The target is Blc, a bacterial outer membrane lipoprotein of the lipocalin family. The binder is a 78-residue miniprotein.

Target sequence: MKLLRQCLLISISVLLLGCTGMPESVKPVSNFELNRYLGKWYEIARLDHSFERGLDNVSATYSLNDDGSVKVLNRGWDTEDLEWSEAEGKAKFVESKDIAHLKVSFFGPFYGSYVVYYLEPDYSVALVSGYNSDYFWILSRTPSIESSQLEKYVKRANVAGFDTENLIFPKHDKAQVN

Starting binder: MARKKRVVIIITDEEAKVLDGLDDATLDELLSDKTKELLIAKGFDFDKDPEIIFVHARKFKDKDGNEKTKLIVLYETD

Predicted complex (target, then binder):
């Protein structure tokens, strides 16, 4: 393992530690205004991944830390354990503050990519990609959106290469207490 | 063929506070010996140096109202 694996781990670790990639089909929105993006977002849709498996009523709240990084508070109802769970993270811009490409850590130096590649002009809905096409979210300021609008976002995600046939649409039946 | 695996353990409050900053830190360096034994019991093998894909921590309250933290590790191993 030593030399060859260390070289592979360095290459993989740089990619994984900075895990700042994105699918080739997406580009982060420009002219991004972080202050307008802060506050609470509801997860309207996700591709299933191990960190949110079995959660519904999923929300994310973004605020500023004193050092200019973004505090991330993710909340979800664990449908297996029947309890709320929370994840606190810290996000930083990968590029400049007007390009919606961030990296987020919830533990140690282990970052995930966070790319807003579509954003409604009023900041009401965001389509977010992780470092590859296995990671995708539709976020909204409201716990539900019109079915016709949802269909348009799902189609946009499908055109971008996300596996929209396997999207999960979390319930938001506890939104009043979330 | 490398296989993706997921393991979940409970970590200490002190371990849960580490959110940033140690670019080359490993799970071996970040976790107490007791906590590492929990990973080992669930099949994680530190000697194989598995590739860490993501690590995520989530807080919850137990039945007594005490906050606890799950650590979720997604990794690849041979």
């Amino acid at each position: 393992m030593k030399l060859l694996r260390q070289c592979l781990l360095i290459s993989i670790s740089v990619l994984l530690l900075g895990c700042t990639g994105m699918p080739e089909s997406v580009k982060p929105v420009s002219n991004f205004e972080l202050n307008r993006y802060l506050g609470k977002w509801y997860e309207i849709a996700r591709l299933d991944h191990s960190f949110e498996r079995g959660l519904d009523n999923v929300s994310a709240t973004y605020s500023l830390n004193d050092d200019g990084s973004v505090k991330v508070l993710n909340r979800g109802w664990d449908t297996e354990d029947l309890e709320w769970s929370e994840a606190e993270g810290k996000a930083k811009f990968v590029e400049s503050k007007d390009i919606a490409h961030l990296k987020v850590s919830f533990f140690g130096p282990f970052y995930g990519s966070y790319v807003v590649y579509y954003l409604e002009p009023d900041y009401s809905v965001a389509l977010v990609s992780g470092y590859n096409s296995d990671y995708f979210w539709i976020l909204s300021r409201t716990p539900s959106i019109e079915s016709s609008q949802l269909e348009k976002y799902v189609k946009r995600a499908n055109v971008a290469g996300f596996d929209t046939e396997n999207l999960i649409f979390p319930k938001h039946d506890k939104a009043q207490v979330n | 063929m490398a296989r993706k695996k997921r393991v979940v353990i409970i970590i200490t409050d002190e371990e849960a506070k580490v959110l940033d900053g140690l670019d080359d830190a490993t799970l071996d360096e970040l976790l107490s010996d007791k906590t590492k034994e929990l990973l080992i019991a669930k099949g994680f093998d530190f000697d194989k140096d598995p590739e860490i894909i993501f690590v995520h921590a989530r807080k919850f309250k137990d039945k007594d109202g005490n906050e606890k933290t799950k650590l979720i590790v997604l990794y690849e191993t041979d």

The site spans Blc's strand around Ser85 and Glu86, its loop from Phe106 to Tyr111, and nearby Ser50 and Phe51. Every structure here is computed, and every effect on binding is a prediction rather than a measurement. Each variant is compared with the reference, the best design up to that point.

## Binder Leu30

Q: Is predicted binding preserved, improved, or reduced following L30R?

A: Greatly reduced. Leu30, in a binder loop, rests against the target's Phe107 and Phe110, whereas the arginine variant has no reliable pose. A charge is probably costly against these nonpolar rings.

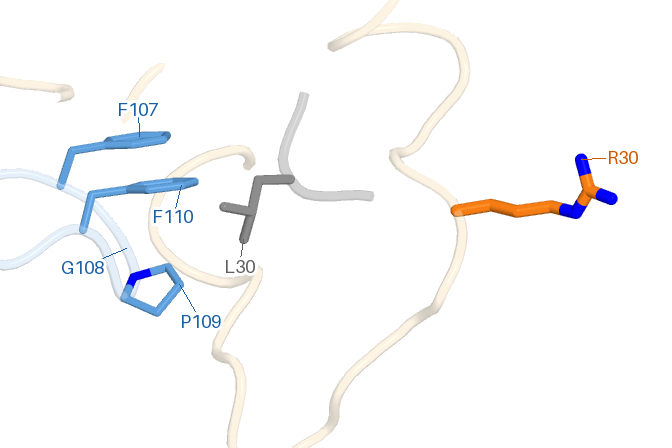
L30R overlaid on the earlier pose near Phe107 and Phe110, with the old side chain gray, the new one orange and target residues blue. The close-ups each come from a single predicted structure, whose polar contacts are dashed; the description keeps to bonds found in a majority of the models.

## Binder Pro50

Q: Would P50Q make the binder better?

A: Probably not; predicted binding looks about the same. Neither residue at this loop position holds a steady contact with Blc. Binder Gly21 and Leu31 gain contacts with the target's Gly108 and Phe107, respectively, to no clear benefit.

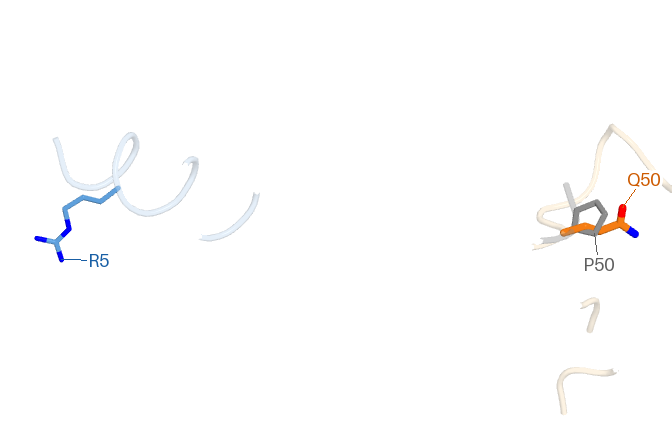
P50Q near target Arg5.

## Binder Lys59

Q: How does the K59E variant bind in the model, compared with the reference?

A: Far more weakly. Lys59, on the binder's second strand, forms a backbone hydrogen bond with target Glu86. Glutamate could make that bond too, yet no convincing pose emerges. Repulsion from the target's Glu86 and Glu88 is a plausible cause.

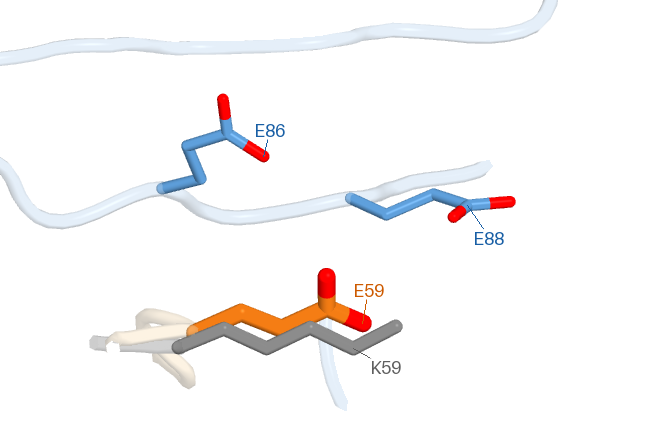
K59E overlaid on the earlier pose beside target Glu86 and Glu88.

## Binder Leu27

Q: Is computed binding worse or better with L27G?

A: Worse. This loop leucine lies against target Phe110, and with glycine the binder cannot be placed confidently. Removing the side chain presumably leaves the ring uncovered and may loosen the loop.

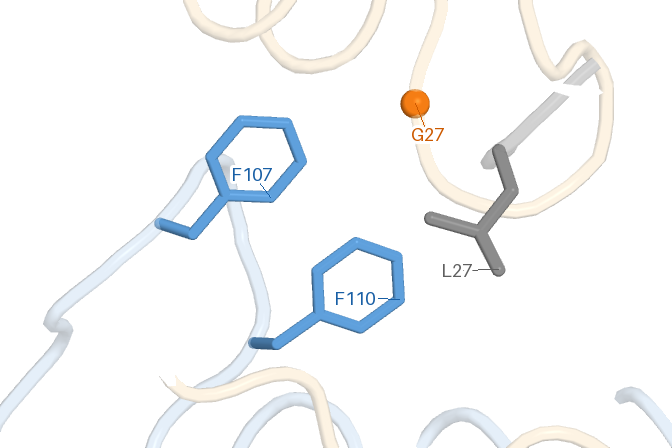
L27G overlaid on the earlier pose near target Phe107 and Phe110.

## Binder Leu27, with arginine

Q: Which direction does predicted affinity move with L27R?

A: Sharply downward. Leucine's contact with target Phe110 again gives way to an uncertain pose. Arginine supplies bulk but also charge, which suggests that the position needs nonpolar character.

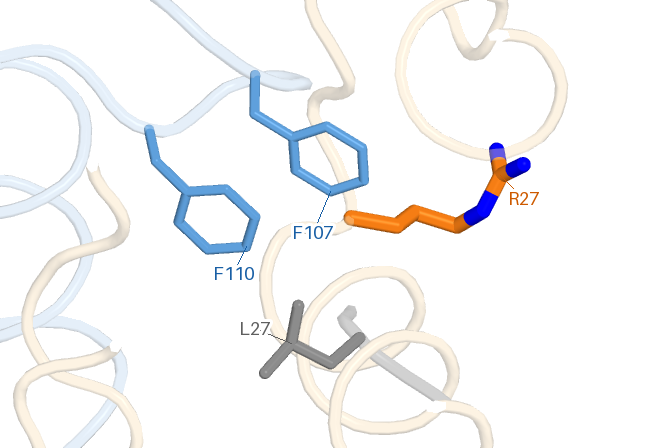
L27R overlaid on the earlier pose near target Phe107 and Phe110.

## Binder Ala25

Q: Does A25I preserve, improve, or reduce modeled binding?

A: It reduces it greatly. Ala25, in a loop, only grazes the target's Pro109 and Phe110, and the isoleucine variant yields no dependable pose. A larger, branched side chain may crowd the interface or distort the loop.

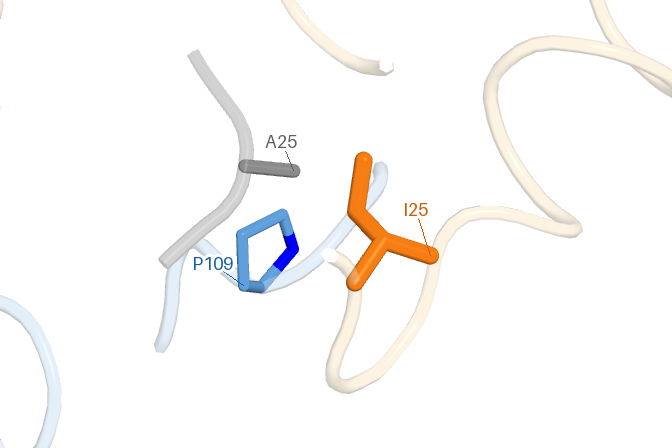
A25I overlaid on the earlier pose beside target Pro109.

## Binder Leu27, with alanine

Q: Would L27A improve the binder?

A: Probably not; the prediction is worse. The binder adopts a different pose, in which Ala27 has no steady target contact. A methyl group seems too short to replace leucine against target Phe110.

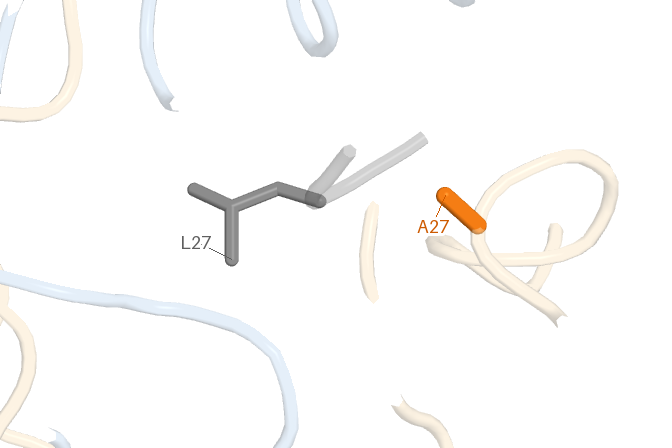
L27A, with the old binder overlaid on the new pose.

## Binder Ala16

Q: How is the A16L variant expected to bind relative to the reference?

A: More tightly, so it becomes the reference. Alanine at this loop position has no steady contact, but leucine reaches target Phe107. The pose shifts: binder Val18 and Leu31 also meet Phe107, while binder Phe54 trades the target's Tyr131 and Tyr135 for Phe106. Fuller burial of Phe107 likely outweighs the losses, which include binder Asp20's salt bridge to target Lys90.

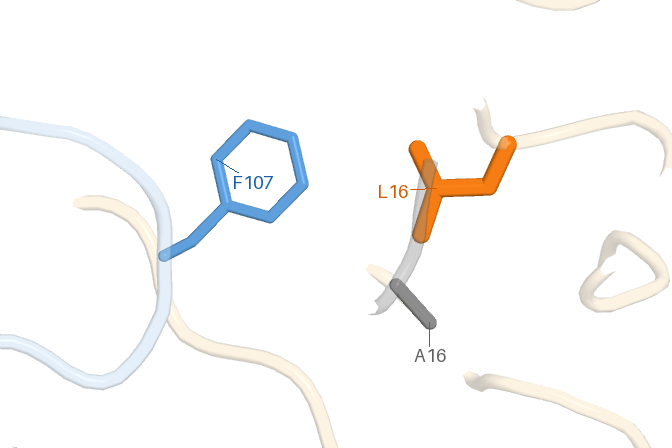
A16L beside target Phe107, with the old binder overlaid on the new pose.

## Binder Ile11

Q: Is predicted binding worse or better with I11T?

A: Better, and the change joins A16L in the reference. Ile11, on the first strand, touches target Phe107 in the starting design but has no steady contact by now; neither does threonine. Binder Val18 gains target Phe106 and binder Asp20 regains target Lys90, while binder Leu30 loses target Pro109 and Phe110. The effect seems indirect, and these mixed shifts do not clearly explain it.

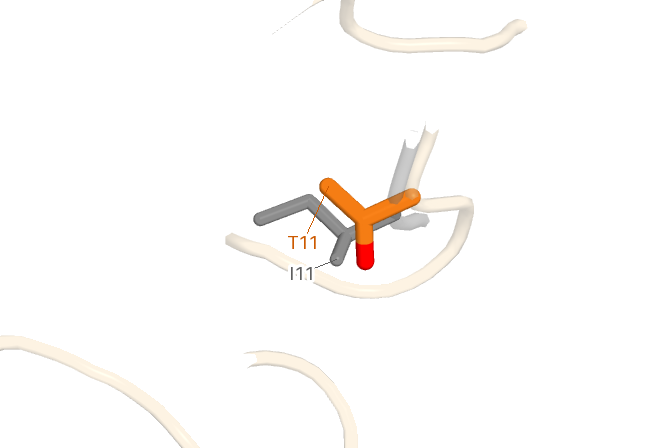
Close-up of I11T.

## Binder Ile52

Q: Which way does computed affinity move with I52E?

A: Downward. Ile52, on the second strand, sits against target Phe110, whereas glutamate merely brushes target Tyr131. Binder Ile53 picks up Phe110, but binder Phe54 loses both that ring and target Phe106. The carboxylate probably avoids the aromatic surface and unsettles its neighbors.

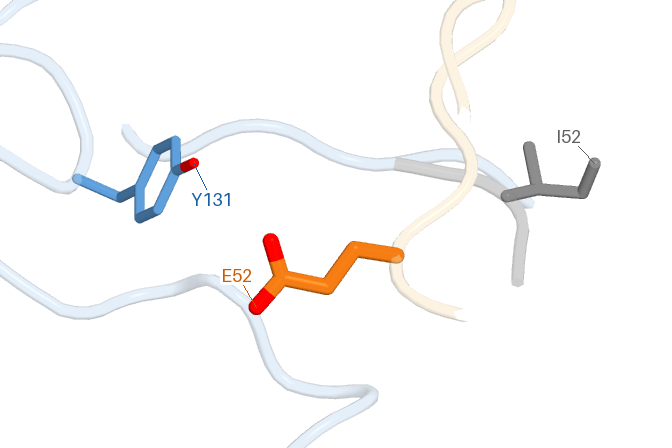
I52E near target Tyr131, with the old binder overlaid on the new pose.

## Binder Leu30, with phenylalanine

Q: Is modeled binding preserved, improved, or reduced following L30F?

A: Greatly reduced. Leucine now contacts target Phe107, and phenylalanine adds Gly108 and Pro109. However, binder Phe54 loses target Phe110, and binder Arg58 no longer packs against target Ser85. Together with L30R, this suggests that the position needs leucine's shape as well as its nonpolar character.

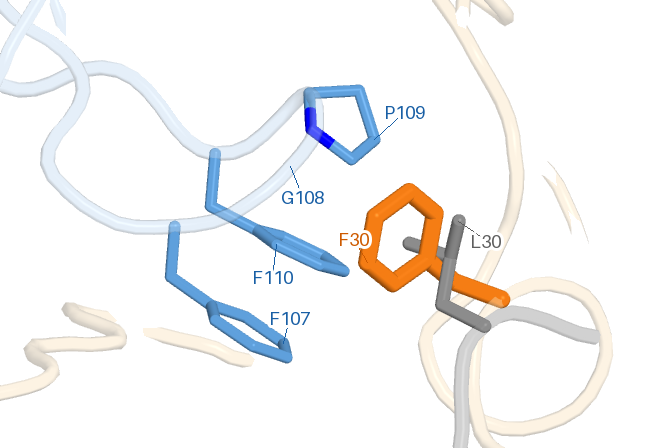
L30F beside target Phe107, Gly108, Pro109 and Phe110.

## Binder Ile53

Q: Would I53N give a better binder?

A: Probably not; computed binding looks essentially unchanged. Ile53, on the second strand, only skims target Tyr131, and asparagine makes no steady contact. There is apparently little here to lose.

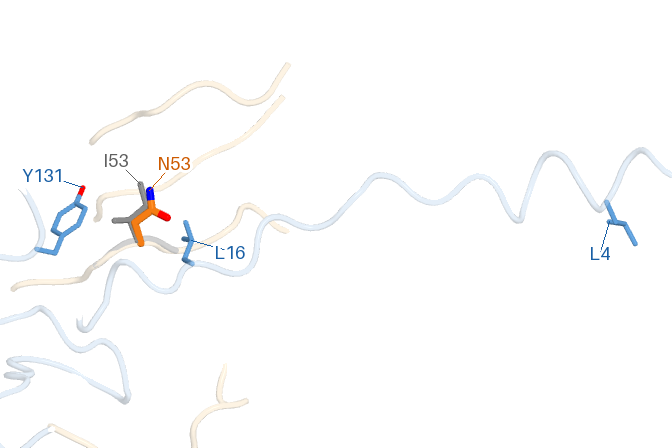
I53N near target Leu4, Leu16 and Tyr131.

## Binder Leu71

Q: How does predicted binding of the L71K variant compare with the reference?

A: It is far weaker. Leu71, on the third strand, contacts target Phe107, and the lysine variant has no trustworthy pose. Lysine may bury a charge beside that ring or disturb the binder's own packing.

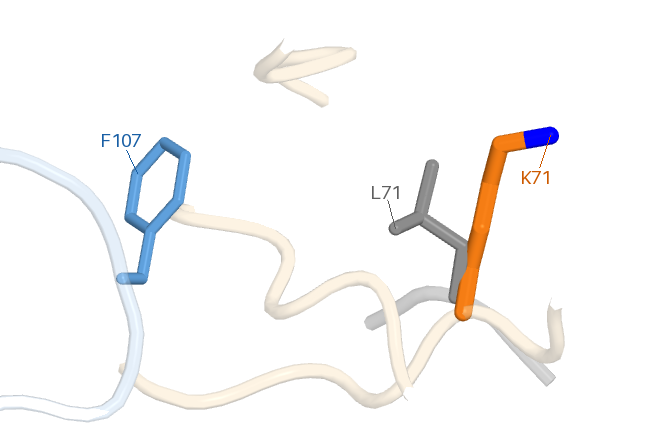
L71K beside target Phe107.

## Binder Phe54

Q: Is binding expected to be worse or better with F54H?

A: Much worse. From the second strand, Phe54 nestles among the target's Phe51, Phe106, Phe110, Tyr111 and Gly112. Histidine keeps only Phe51, probably because its smaller, polar ring suits this hydrophobic pocket poorly. New salt bridges from binder Lys70 to target Asp78 and Asp81 do not compensate.

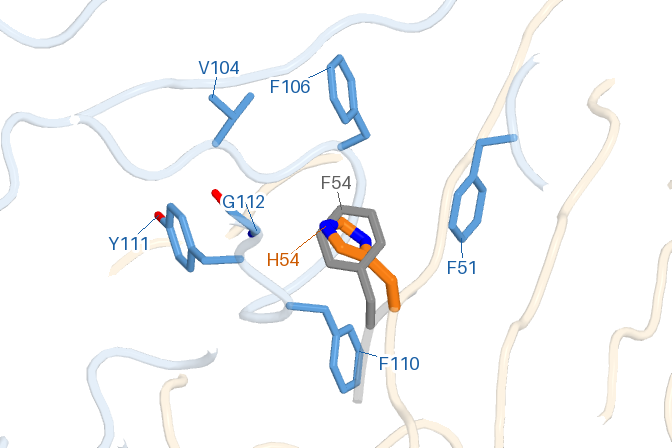
F54H among target Phe51, Phe106, Phe110, Tyr111 and Gly112.

## Binder Glu51

Q: Which direction does modeled affinity move with E51K?

A: Nowhere much; it stays about level. Glu51, on the second strand, lightly touches the target's Leu4 and Arg5, and lysine holds no steady contact. Binder Asp49 loses its salt bridge to Arg5, and binder Leu30 regains target Phe110. Charge at this edge appears to matter little.

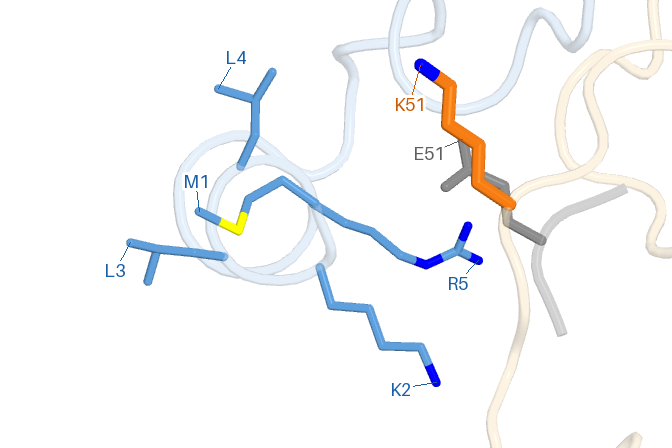
E51K near target Leu4 and Arg5.

## Binder Asp23

Q: Does D23E preserve, improve, or reduce predicted binding?

A: It improves it, and the variant becomes the reference. Both acidic residues at this loop position just graze target Pro109. Binder Leu19, however, now packs against Pro109 and hydrogen-bonds through its backbone to target Gly108 and Tyr111, while binder Leu71 leaves target Phe107. The longer side chain may help indirectly, by letting the two loops fit together.

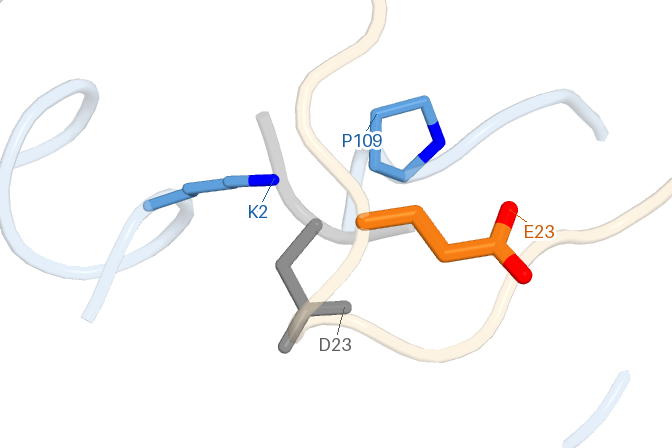
D23E near target Lys2 and Pro109.

## Binder Leu27, with phenylalanine

Q: Would L27F make the binder better?

A: Probably not; it looks worse in the model. Like leucine, phenylalanine contacts target Phe107 and Phe110, but the pose shifts. Binder Val18 loses target Ser105 and Phe106, and binder Leu19 loses its backbone bond to target Gly108. Since smaller, charged and aromatic replacements all fall short, leucine's size and shape seem to suit this spot.

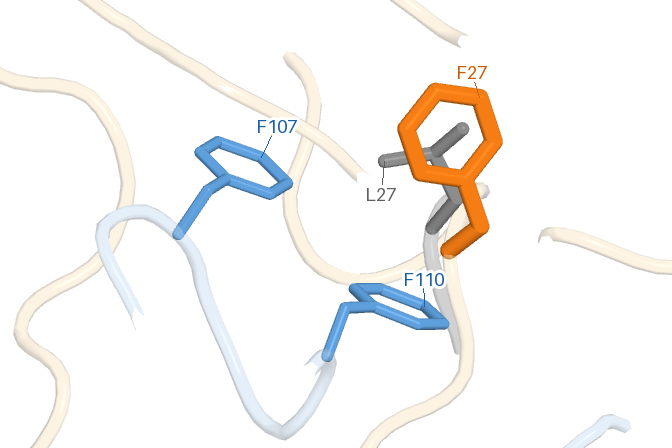
L27F beside target Phe107 and Phe110.

## What Blc wants from a binder

The best design overall carries A16L, I11T and D23E. It is predicted to bind far better than the starting design, with a confidently modeled interface.

Final binder: MARKKRVVIITTDEELKVLDGLEDATLDELLSDKTKELLIAKGFDFDKDPEIIFVHARKFKDKDGNEKTKLIVLYETD

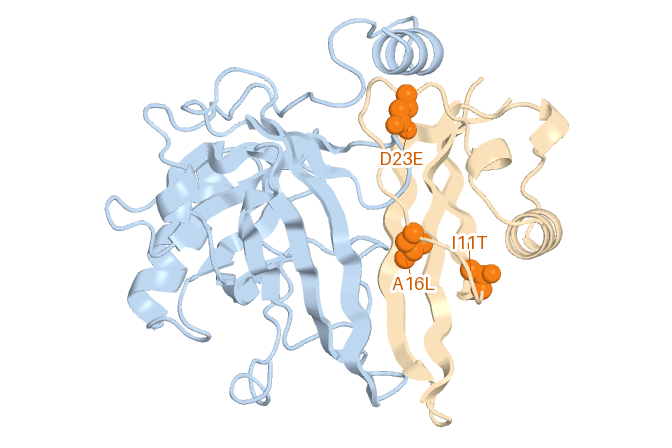
The final complex, with the target pale blue, the binder pale orange and the side chains that differ from the start as orange spheres.

The predictions favor a well-fitted nonpolar cover for Blc's Phe107 and Phe110. Binder Leu16, Leu27, Leu30, Leu31, Ile52 and Val55 provide it, while binder Phe54 places a hydrophobic ring among the target's Phe51, Phe106, Phe110 and Tyr111. Backbone hydrogen bonds flank this core, from binder Lys17 and Leu19 to target Gly108 and from binder Lys59 to target Glu86.

The models also prefer threonine at binder position 11 and glutamate at 23, apparently for indirect reasons, and tolerate the changes tried at 50, 51 and 53. They disfavor charge at binder positions 27, 30, 52 and 71, glutamate at 59, and histidine at 54. Size matters too: the predictions favor keeping Ala25 small, Leu27 neither shorter nor bulkier, and Leu30 aliphatic, even when a ring would touch more of the target.